Antibody variants against an Asp23/Gls24 family envelope stress response protein

The target, from Actinomycetes, possibly a single domain of the protein: MTETNSGPAPVAAPGDPALRRVHVVVDLQAPPDGAAGGLEAVAEAVAAQLPWPRLPAMTDSASRDAAVVAADDSRSLEVVLLLEARTEEEAEEEAVSVVREALEGAGLSPESASPSQVVVRDAYLP

The starting antibody Fv: VH: QVQLVQSGAEVKKPGASVKVSCKASGYGLKKSSIHWVRQAPGQGLEWMGYIPLRNGETKYNEKFKGKATMTSDTSASTAYMELSSLRSDDTAVYYCARAFLDWEAASYWGQGTTVTVSS VL: DIVMTQSPSTLSASVGDRVTITCKASQSVSNYLAWYQQKPGKAPKLLISDAKLKRSGVPSRFSGSGSGTEFTLTISSLQPDDFATYFCQQYYSIPPTFGQGTKLEIK

The heavy chain lies against a helix and strand of the target, including Ala66 and Val69, and reaches Asp72 in the following loop. The light chain covers the target strand from Gln117 to Asp122, and both chains meet at a basic patch formed by target Arg21 and Arg121. Numbering is sequential along each chain and follows no antibody scheme.

All structures here are computed, and every verdict on binding comes from a prediction about the interface rather than a measurement. Each mutant is compared with the parent, meaning the best design so far.

1. Problem. Light-chain Tyr91 only grazes target Arg121. Is Tyr91→His an upgrade? Solution. No, it is a predicted downgrade, and the parent stays. The mutant cannot be placed reliably on the target. So faint a contact hardly explains the loss, though the tyrosine may support the surrounding loops.

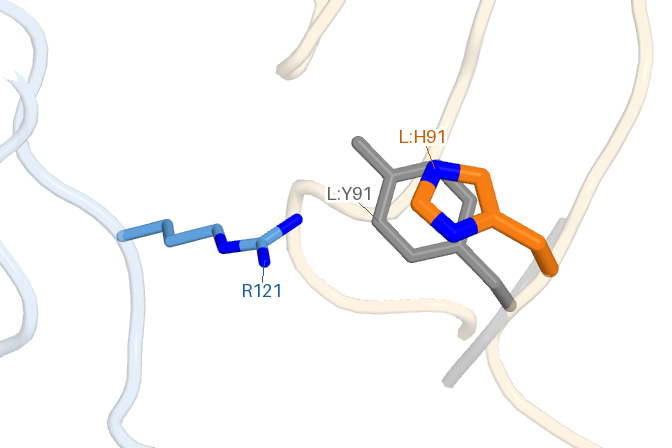
Light-chain Tyr91→His beside target Arg121, with the old side chain gray, the new one orange and the target blue. The close-ups each come from a single predicted structure, whose polar contacts are dashed; the description keeps to bonds found in a majority of the models.

2. Problem. Heavy-chain Tyr108, in CDR-H3, rests against target Asp72. How does Tyr108→His change affinity? Solution. It is predicted to raise it, and this mutant becomes the parent. Histidine keeps the contact and adds a hydrogen bond to Asp72, probably because its shorter ring puts a donor within reach of the carboxylate. The whole pose also shifts, bringing heavy-chain Phe100 onto target Ala66 and light-chain Tyr32 onto target Pro8, while heavy-chain Arg54 leaves target Ala62.

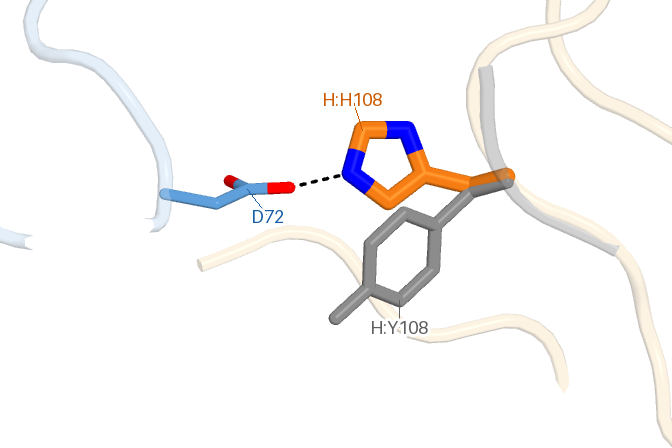
Heavy-chain Tyr108→His beside target Asp72, with the old binder laid onto the new pose.

3. Problem. Heavy-chain Lys59 has no lasting contact with the target, while light-chain Arg55 forms a salt bridge with target Glu78. True or false: Lys59→Thr with Arg55→Lys changes binding very little. Solution. False; modelled binding deteriorates, and neither change is kept. The new lysine still pairs with Glu78, but light-chain Tyr32 loses target Pro8. Arginine's broad guanidinium group may hold the carboxylate better, although either change could be responsible.

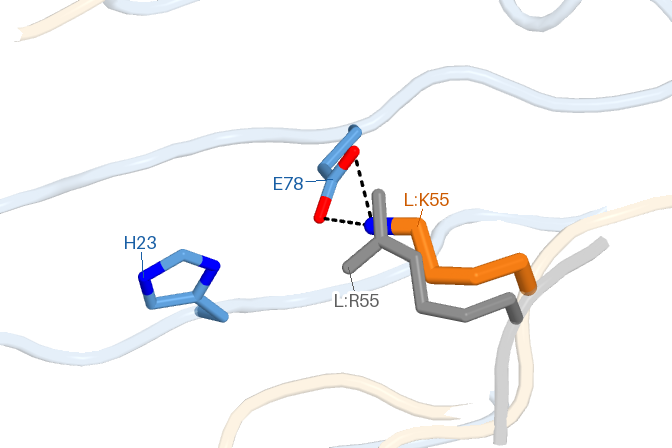
Light-chain Arg55→Lys with target His23 and Glu78.

4. Problem. Heavy-chain Trp103 lies against target Gly7 and hydrogen-bonds through its backbone to Arg121. Light-chain Tyr32 touches target Pro8 and Arg121 and bonds to the backbone of Asp122. Is Trp103→Asp with Tyr32→Trp an upgrade? Solution. Yes, a predicted upgrade, and both changes carry forward. The aspartate keeps the backbone bond and adds salt bridges to target Arg21 and Arg121. The new tryptophan covers target Pro8, Arg121 and Tyr124, without the Asp122 bond. Matching the basic patch with an acid is a plausible reason, but this mutant does not separate the changes.

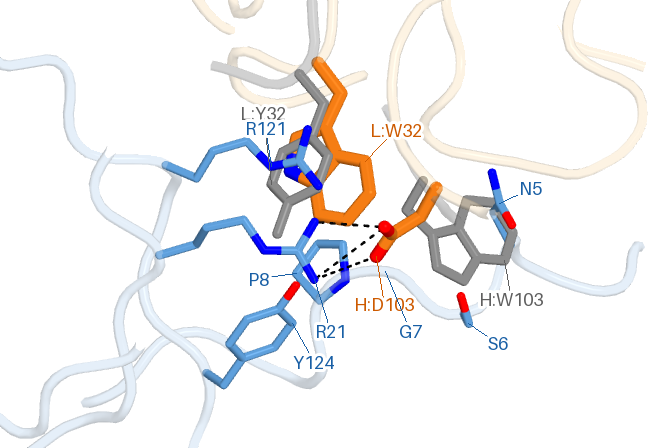
Heavy-chain Trp103→Asp and light-chain Tyr32→Trp among target Gly7, Pro8, Arg21, Arg121 and Tyr124.

5. Problem. Light-chain Ser56 sits against target Asp73, and light-chain Ser93 brushes target Thr2, Thr4 and Asn5. How does Ser56→Ile with Ser93→Tyr change affinity? Solution. It is expected to lower it, so both serines stay. Isoleucine reaches target Val25 and Ala71 as well as Asp73, and tyrosine lies on Thr2 and Thr4, while light-chain Tyr92 loses target Pro8. The added packing may not repay the cost of crowding an aspartate with a nonpolar group or restraining the target's N-terminus.

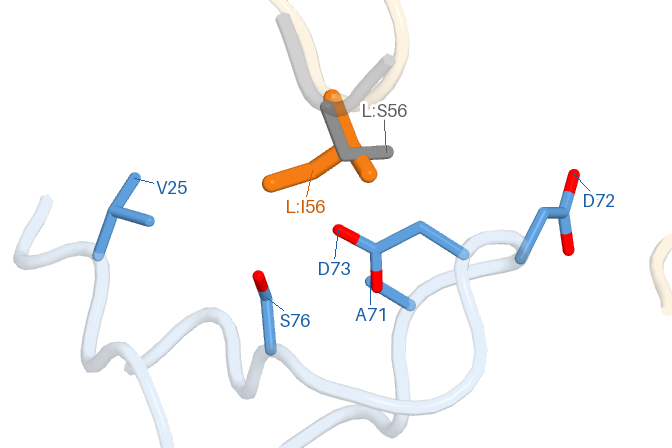
Light-chain Ser56→Ile near target Val25, Ala71 and Asp73.

6. Problem. Light-chain Lys52, in CDR-L2, leans on target Val119. True or false: Lys52→Trp changes binding very little. Solution. False; predicted binding deteriorates sharply, and the lysine stays. No dependable model of the complex emerges, so the new contacts are unknown. A rigid indole may not fit where a slender, flexible lysine lies along the strand.

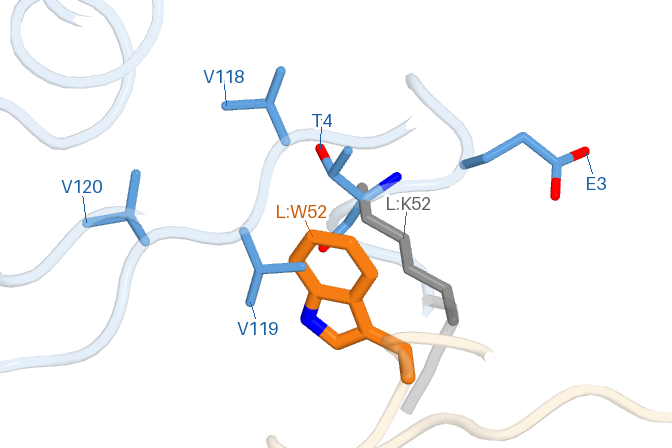
Light-chain Lys52→Trp beside target Val118, Val119 and Val120.

7. Problem. Heavy-chain Asp103 forms salt bridges with target Arg21 and Arg121, and light-chain Asp50 also pairs with Arg121. Is Asp103→Gln with Asp50→Trp an upgrade? Solution. No, the prediction is a severe downgrade, and the parent stands. The mutant's position on the target is uncertain. Removing negative charge around the arginines is a likely cause, though the tryptophan's bulk could also contribute.

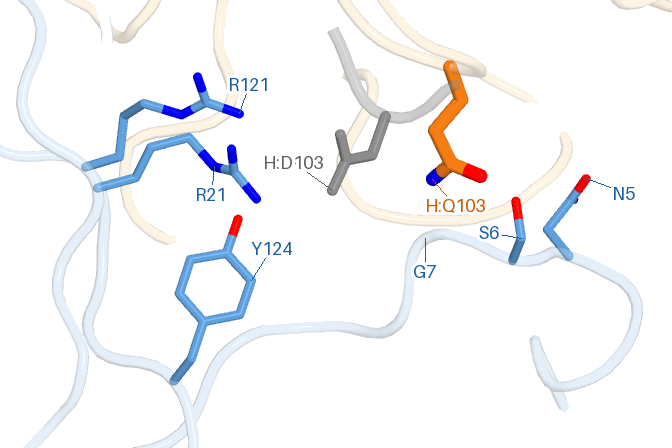
Heavy-chain Asp103→Gln near target Arg21 and Arg121.

8. Problem. Light-chain Ser30 hydrogen-bonds to target Asp122, and light-chain Tyr92 rests on target Pro8. How does Ser30→Thr with Tyr92→Asp change affinity? Solution. Computed affinity falls, and both changes are dropped. Threonine only skims Asp122, without the hydrogen bond, and the new aspartate scarcely reaches Pro8. Losing either the polar bond or the fit of an aromatic ring against proline could account for this.

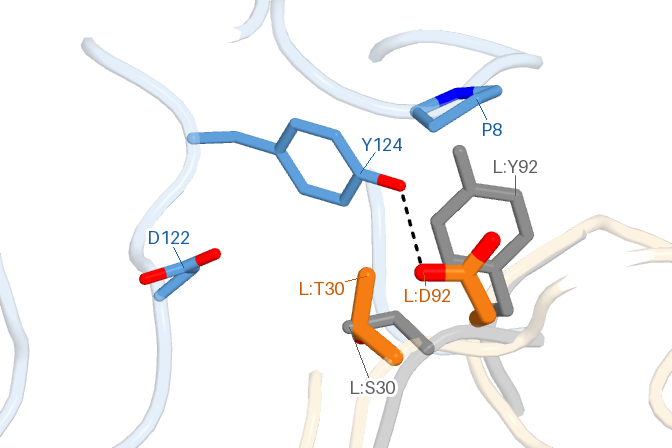
Light-chain Ser30→Thr and Tyr92→Asp with target Pro8, Asp122 and Tyr124.

9. Problem. Light-chain Lys54 hydrogen-bonds through its backbone to target Gln117. True or false: Lys54→Leu changes binding very little. Solution. True, as modelled, and the parent is retained. Leucine makes the same bond, which presumably depends little on the side chain. Heavy-chain Gln1 and light-chain Trp32 gain bonds to the target backbone at Asp72 and Asp122 respectively, without evident benefit.

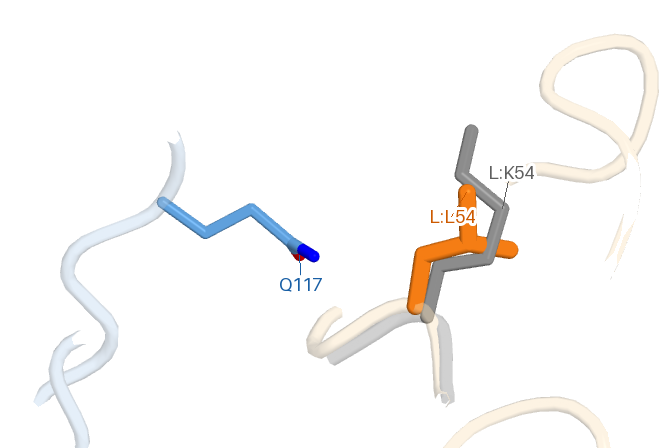
Light-chain Lys54→Leu beside target Gln117.

10. Problem. Heavy-chain Lys31 touches target Ala62, and heavy-chain Phe100 nestles against target Ala66, Val69 and Val80. Is Lys31→Gly with Phe100→His an upgrade? Solution. Yes, a computed upgrade, and the pair joins the parent. Histidine gives up Val80 but stays on Ala66 and Val69 and hydrogen-bonds to the Ala66 backbone. Glycine hardly meets Ala62, while heavy-chain Lys30 settles on target Asp65 and light-chain Trp32 bonds to the backbone of target Asp122. A ring that both packs and donates a hydrogen bond may suit this helix, and glycine may let CDR-H1 relax; their shares are unresolved.

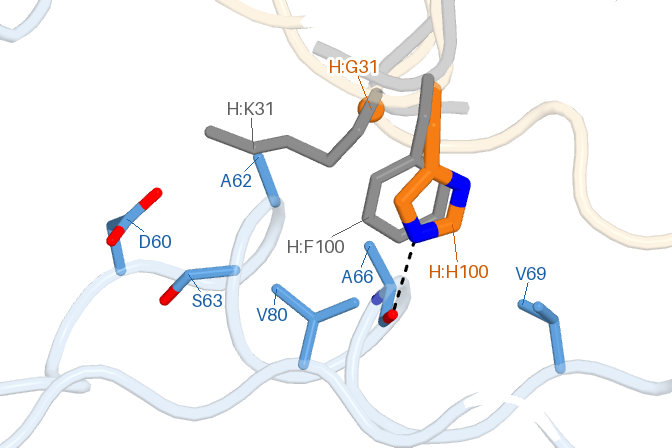
Heavy-chain Lys31→Gly and Phe100→His with target Ala62, Ala66, Val69 and Val80.

11. Problem. In this parent, neither heavy-chain Tyr50 nor light-chain Tyr92 touches the target consistently. How does Tyr50→Trp with Tyr92→Phe change affinity? Solution. It is predicted to leave it about the same, so neither is adopted. The tryptophan still finds no regular partner, and phenylalanine meets target Pro8. Light-chain Asp50 gains a hydrogen bond to target His23, while heavy-chain His108 loses its packing against target Asp72. These peripheral positions seem to tolerate an exchange of aromatic rings.

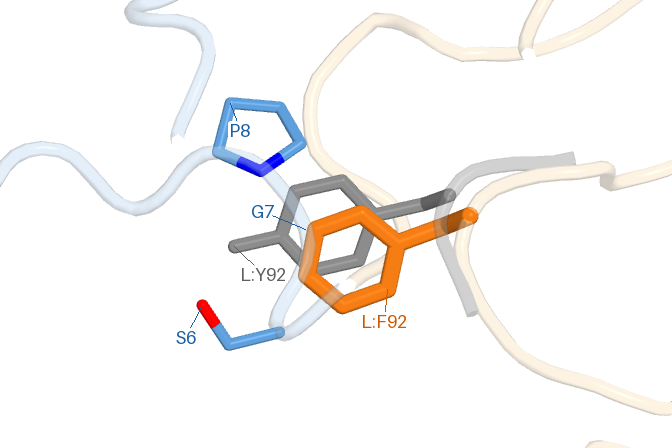
Light-chain Tyr92→Phe near target Ser6, Gly7 and Pro8.

12. Problem. Heavy-chain Asp102 just reaches target Asn5. Light-chain Asn31 bonds to the backbone of target Val120 and touches Arg121. True or false: Asp102→Asn with Asn31→Asp changes binding very little. Solution. True in the prediction, and the parent stays. The new asparagine has no stable contact, and the new aspartate loses the Val120 bond and sits near the like charge of target Glu88. Among other rearrangements, light-chain Asp50 gains a salt bridge to target Arg21, which may offset the losses.

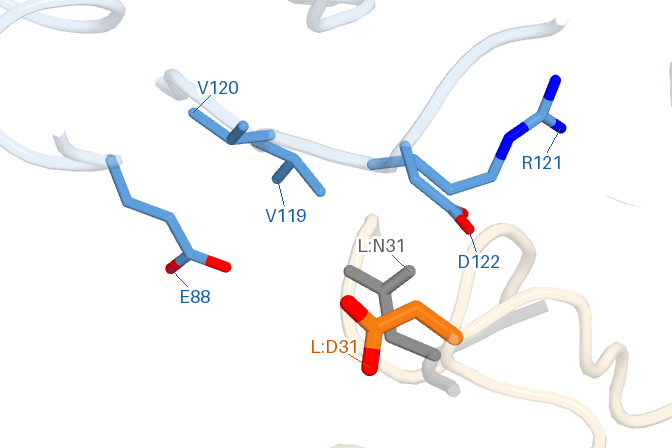
Light-chain Asn31→Asp with target Glu88, Val120 and Arg121.

13. Problem. The backbone of light-chain Lys54 still bonds to target Gln117. Is Lys54→Leu an upgrade in the current parent? Solution. No, the prediction is more of a sidegrade, and lysine remains. The Gln117 bond survives again, although light-chain Trp32 loses its bond to the backbone of target Asp122. A similar answer in different parents suggests that this position works mainly through its backbone.

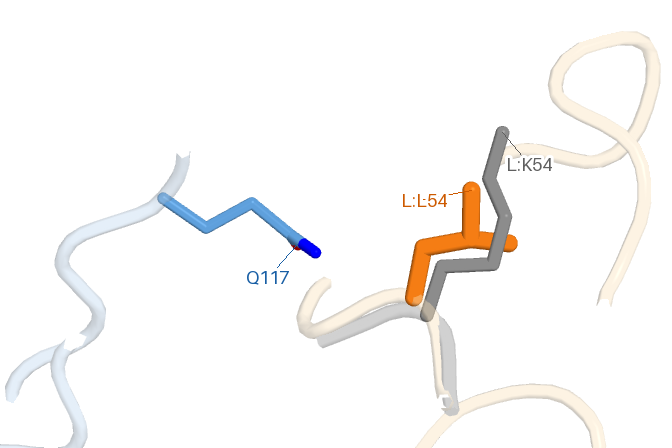
Light-chain Lys54→Leu next to target Gln117.

14. Problem. Heavy-chain His108 lies against target Asp72 and hydrogen-bonds to it. How does His108→Ala change affinity? Solution. It is expected to lower it, so histidine is kept. Alanine has no lasting hold on the target, and the bond from light-chain Trp32 to target Asp122 also disappears. Histidine outranks both a larger and a smaller residue here, which points to its hydrogen bond as the useful feature.

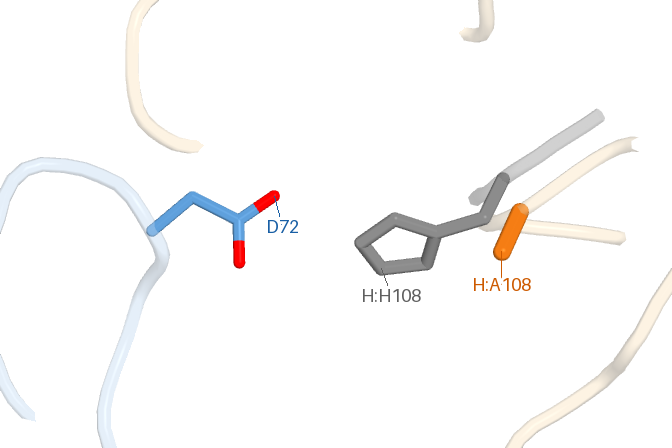
Heavy-chain His108→Ala beside target Asp72.

15. Problem. Heavy-chain Glu104 forms salt bridges with target Arg21 and Arg121 and a hydrogen bond with His23. Light-chain Tyr91 lightly brushes Arg121. True or false: Glu104→Asp with Tyr91→Asp changes binding very little. Solution. False; computed binding deteriorates, and the parent stands. The shorter heavy-chain acid keeps Arg21 but loses Arg121 and His23, while light-chain Asp91 pairs with Arg121. Reach may matter more than total charge, although losing the tyrosine, unfavorable in mutant 1, could also explain the result.

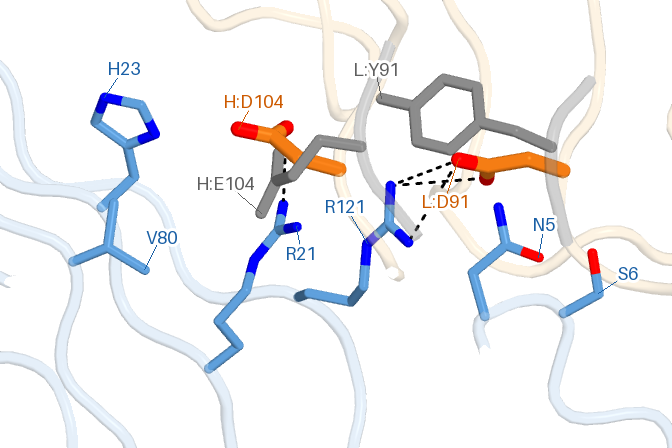
Heavy-chain Glu104→Asp and light-chain Tyr91→Asp with target Arg21, His23 and Arg121.

16. Problem. Heavy-chain Lys30 rests on target Asp65. Light-chain Trp32 covers target Arg121 and bonds to the backbone of Asp122. Is Lys30→Ser with Trp32→Tyr an upgrade? Solution. No, it is modelled as a sidegrade and is not carried forward. Serine hydrogen-bonds to Asp65, and tyrosine reproduces the tryptophan's contacts. Either ring appears adequate, which hints, without proving it, that heavy-chain Asp103 supplies much of the gain in mutant 4.

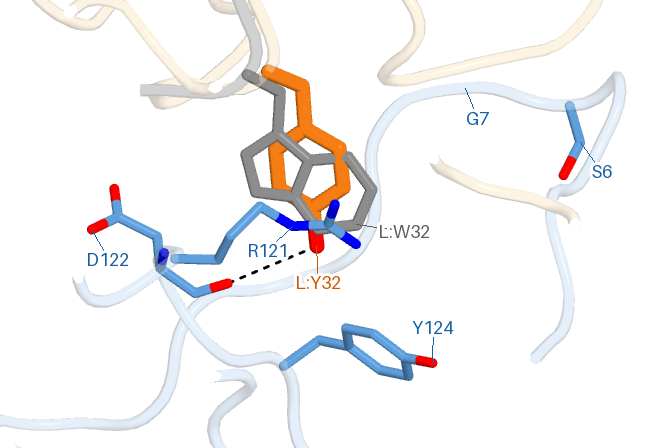
Light-chain Trp32→Tyr with target Arg121, Asp122 and Tyr124.

17. Problem. Heavy-chain Glu104 links target Arg21, Arg121 and His23. How does Glu104→Ser change affinity? Solution. Predicted affinity drops, and glutamate stays. Serine loses the salt bridges and the hydrogen bond, keeping only a glancing contact with Arg121. Made alone, this change supports the inference that the position needs a long, acidic side chain.

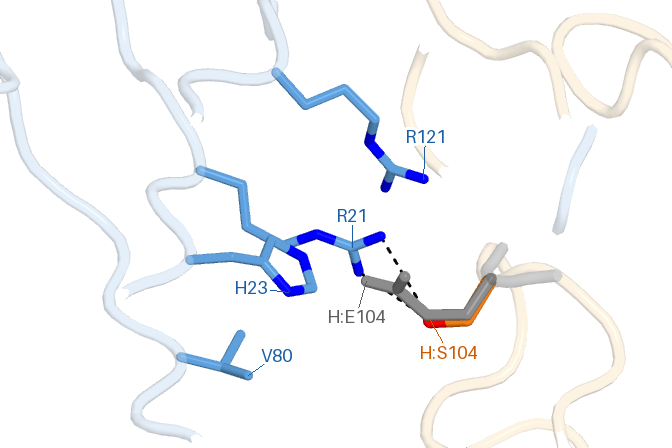
Heavy-chain Glu104→Ser near target Arg21, His23 and Arg121.

The best design overall is mutant 10: VH: QVQLVQSGAEVKKPGASVKVSCKASGYGLKGSSIHWVRQAPGQGLEWMGYIPLRNGETKYNEKFKGKATMTSDTSASTAYMELSSLRSDDTAVYYCARAHLDDEAASHWGQGTTVTVSS VL: DIVMTQSPSTLSASVGDRVTITCKASQSVSNWLAWYQQKPGKAPKLLISDAKLKRSGVPSRFSGSGSGTEFTLTISSLQPDDFATYFCQQYYSIPPTFGQGTKLEIK

It carries heavy-chain Lys31→Gly, Phe100→His, Trp103→Asp and Tyr108→His, together with light-chain Tyr32→Trp. Its predicted binding is far better than that of the starting Fv, and its interface is modelled with moderate confidence.

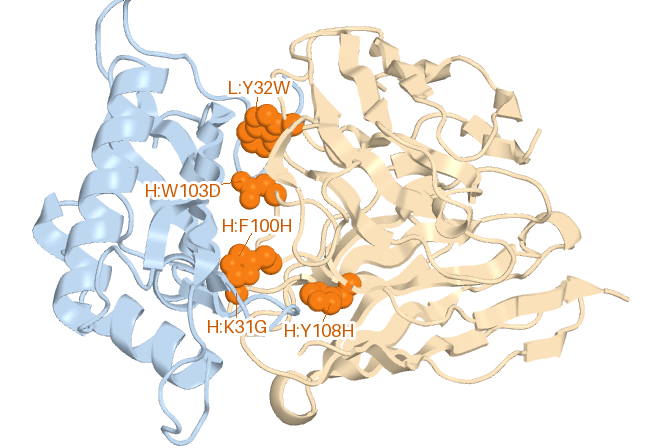
The whole final complex, with the target pale blue, the binder pale orange and the side chains that differ from the start as orange spheres.

The predictions favor acids around target Arg21 and Arg121: aspartate at heavy-chain 103, the longer glutamate at heavy-chain 104 and aspartate at light-chain 50, with tryptophan or tyrosine at light-chain 32 lying over Arg121. They favor histidine at heavy-chain 108, where it bonds to target Asp72, and histidine at heavy-chain 100 against the helix, at least alongside glycine at heavy-chain 31. In the light chain they support keeping Lys52 on target Val119 and retaining Tyr91 despite its faint contact. Evidence from paired changes also leans toward light-chain Ser30, Arg55 and an aromatic ring at 92, while light-chain 54 accepts lysine or leucine.

The changes to avoid, by the same predictions, are tryptophan at light-chain 52, removing or shortening the acids at the basic patch, and enlarging light-chain Ser56 and Ser93 together. On this target, well-placed charges and hydrogen bonds are expected to serve better than added bulk.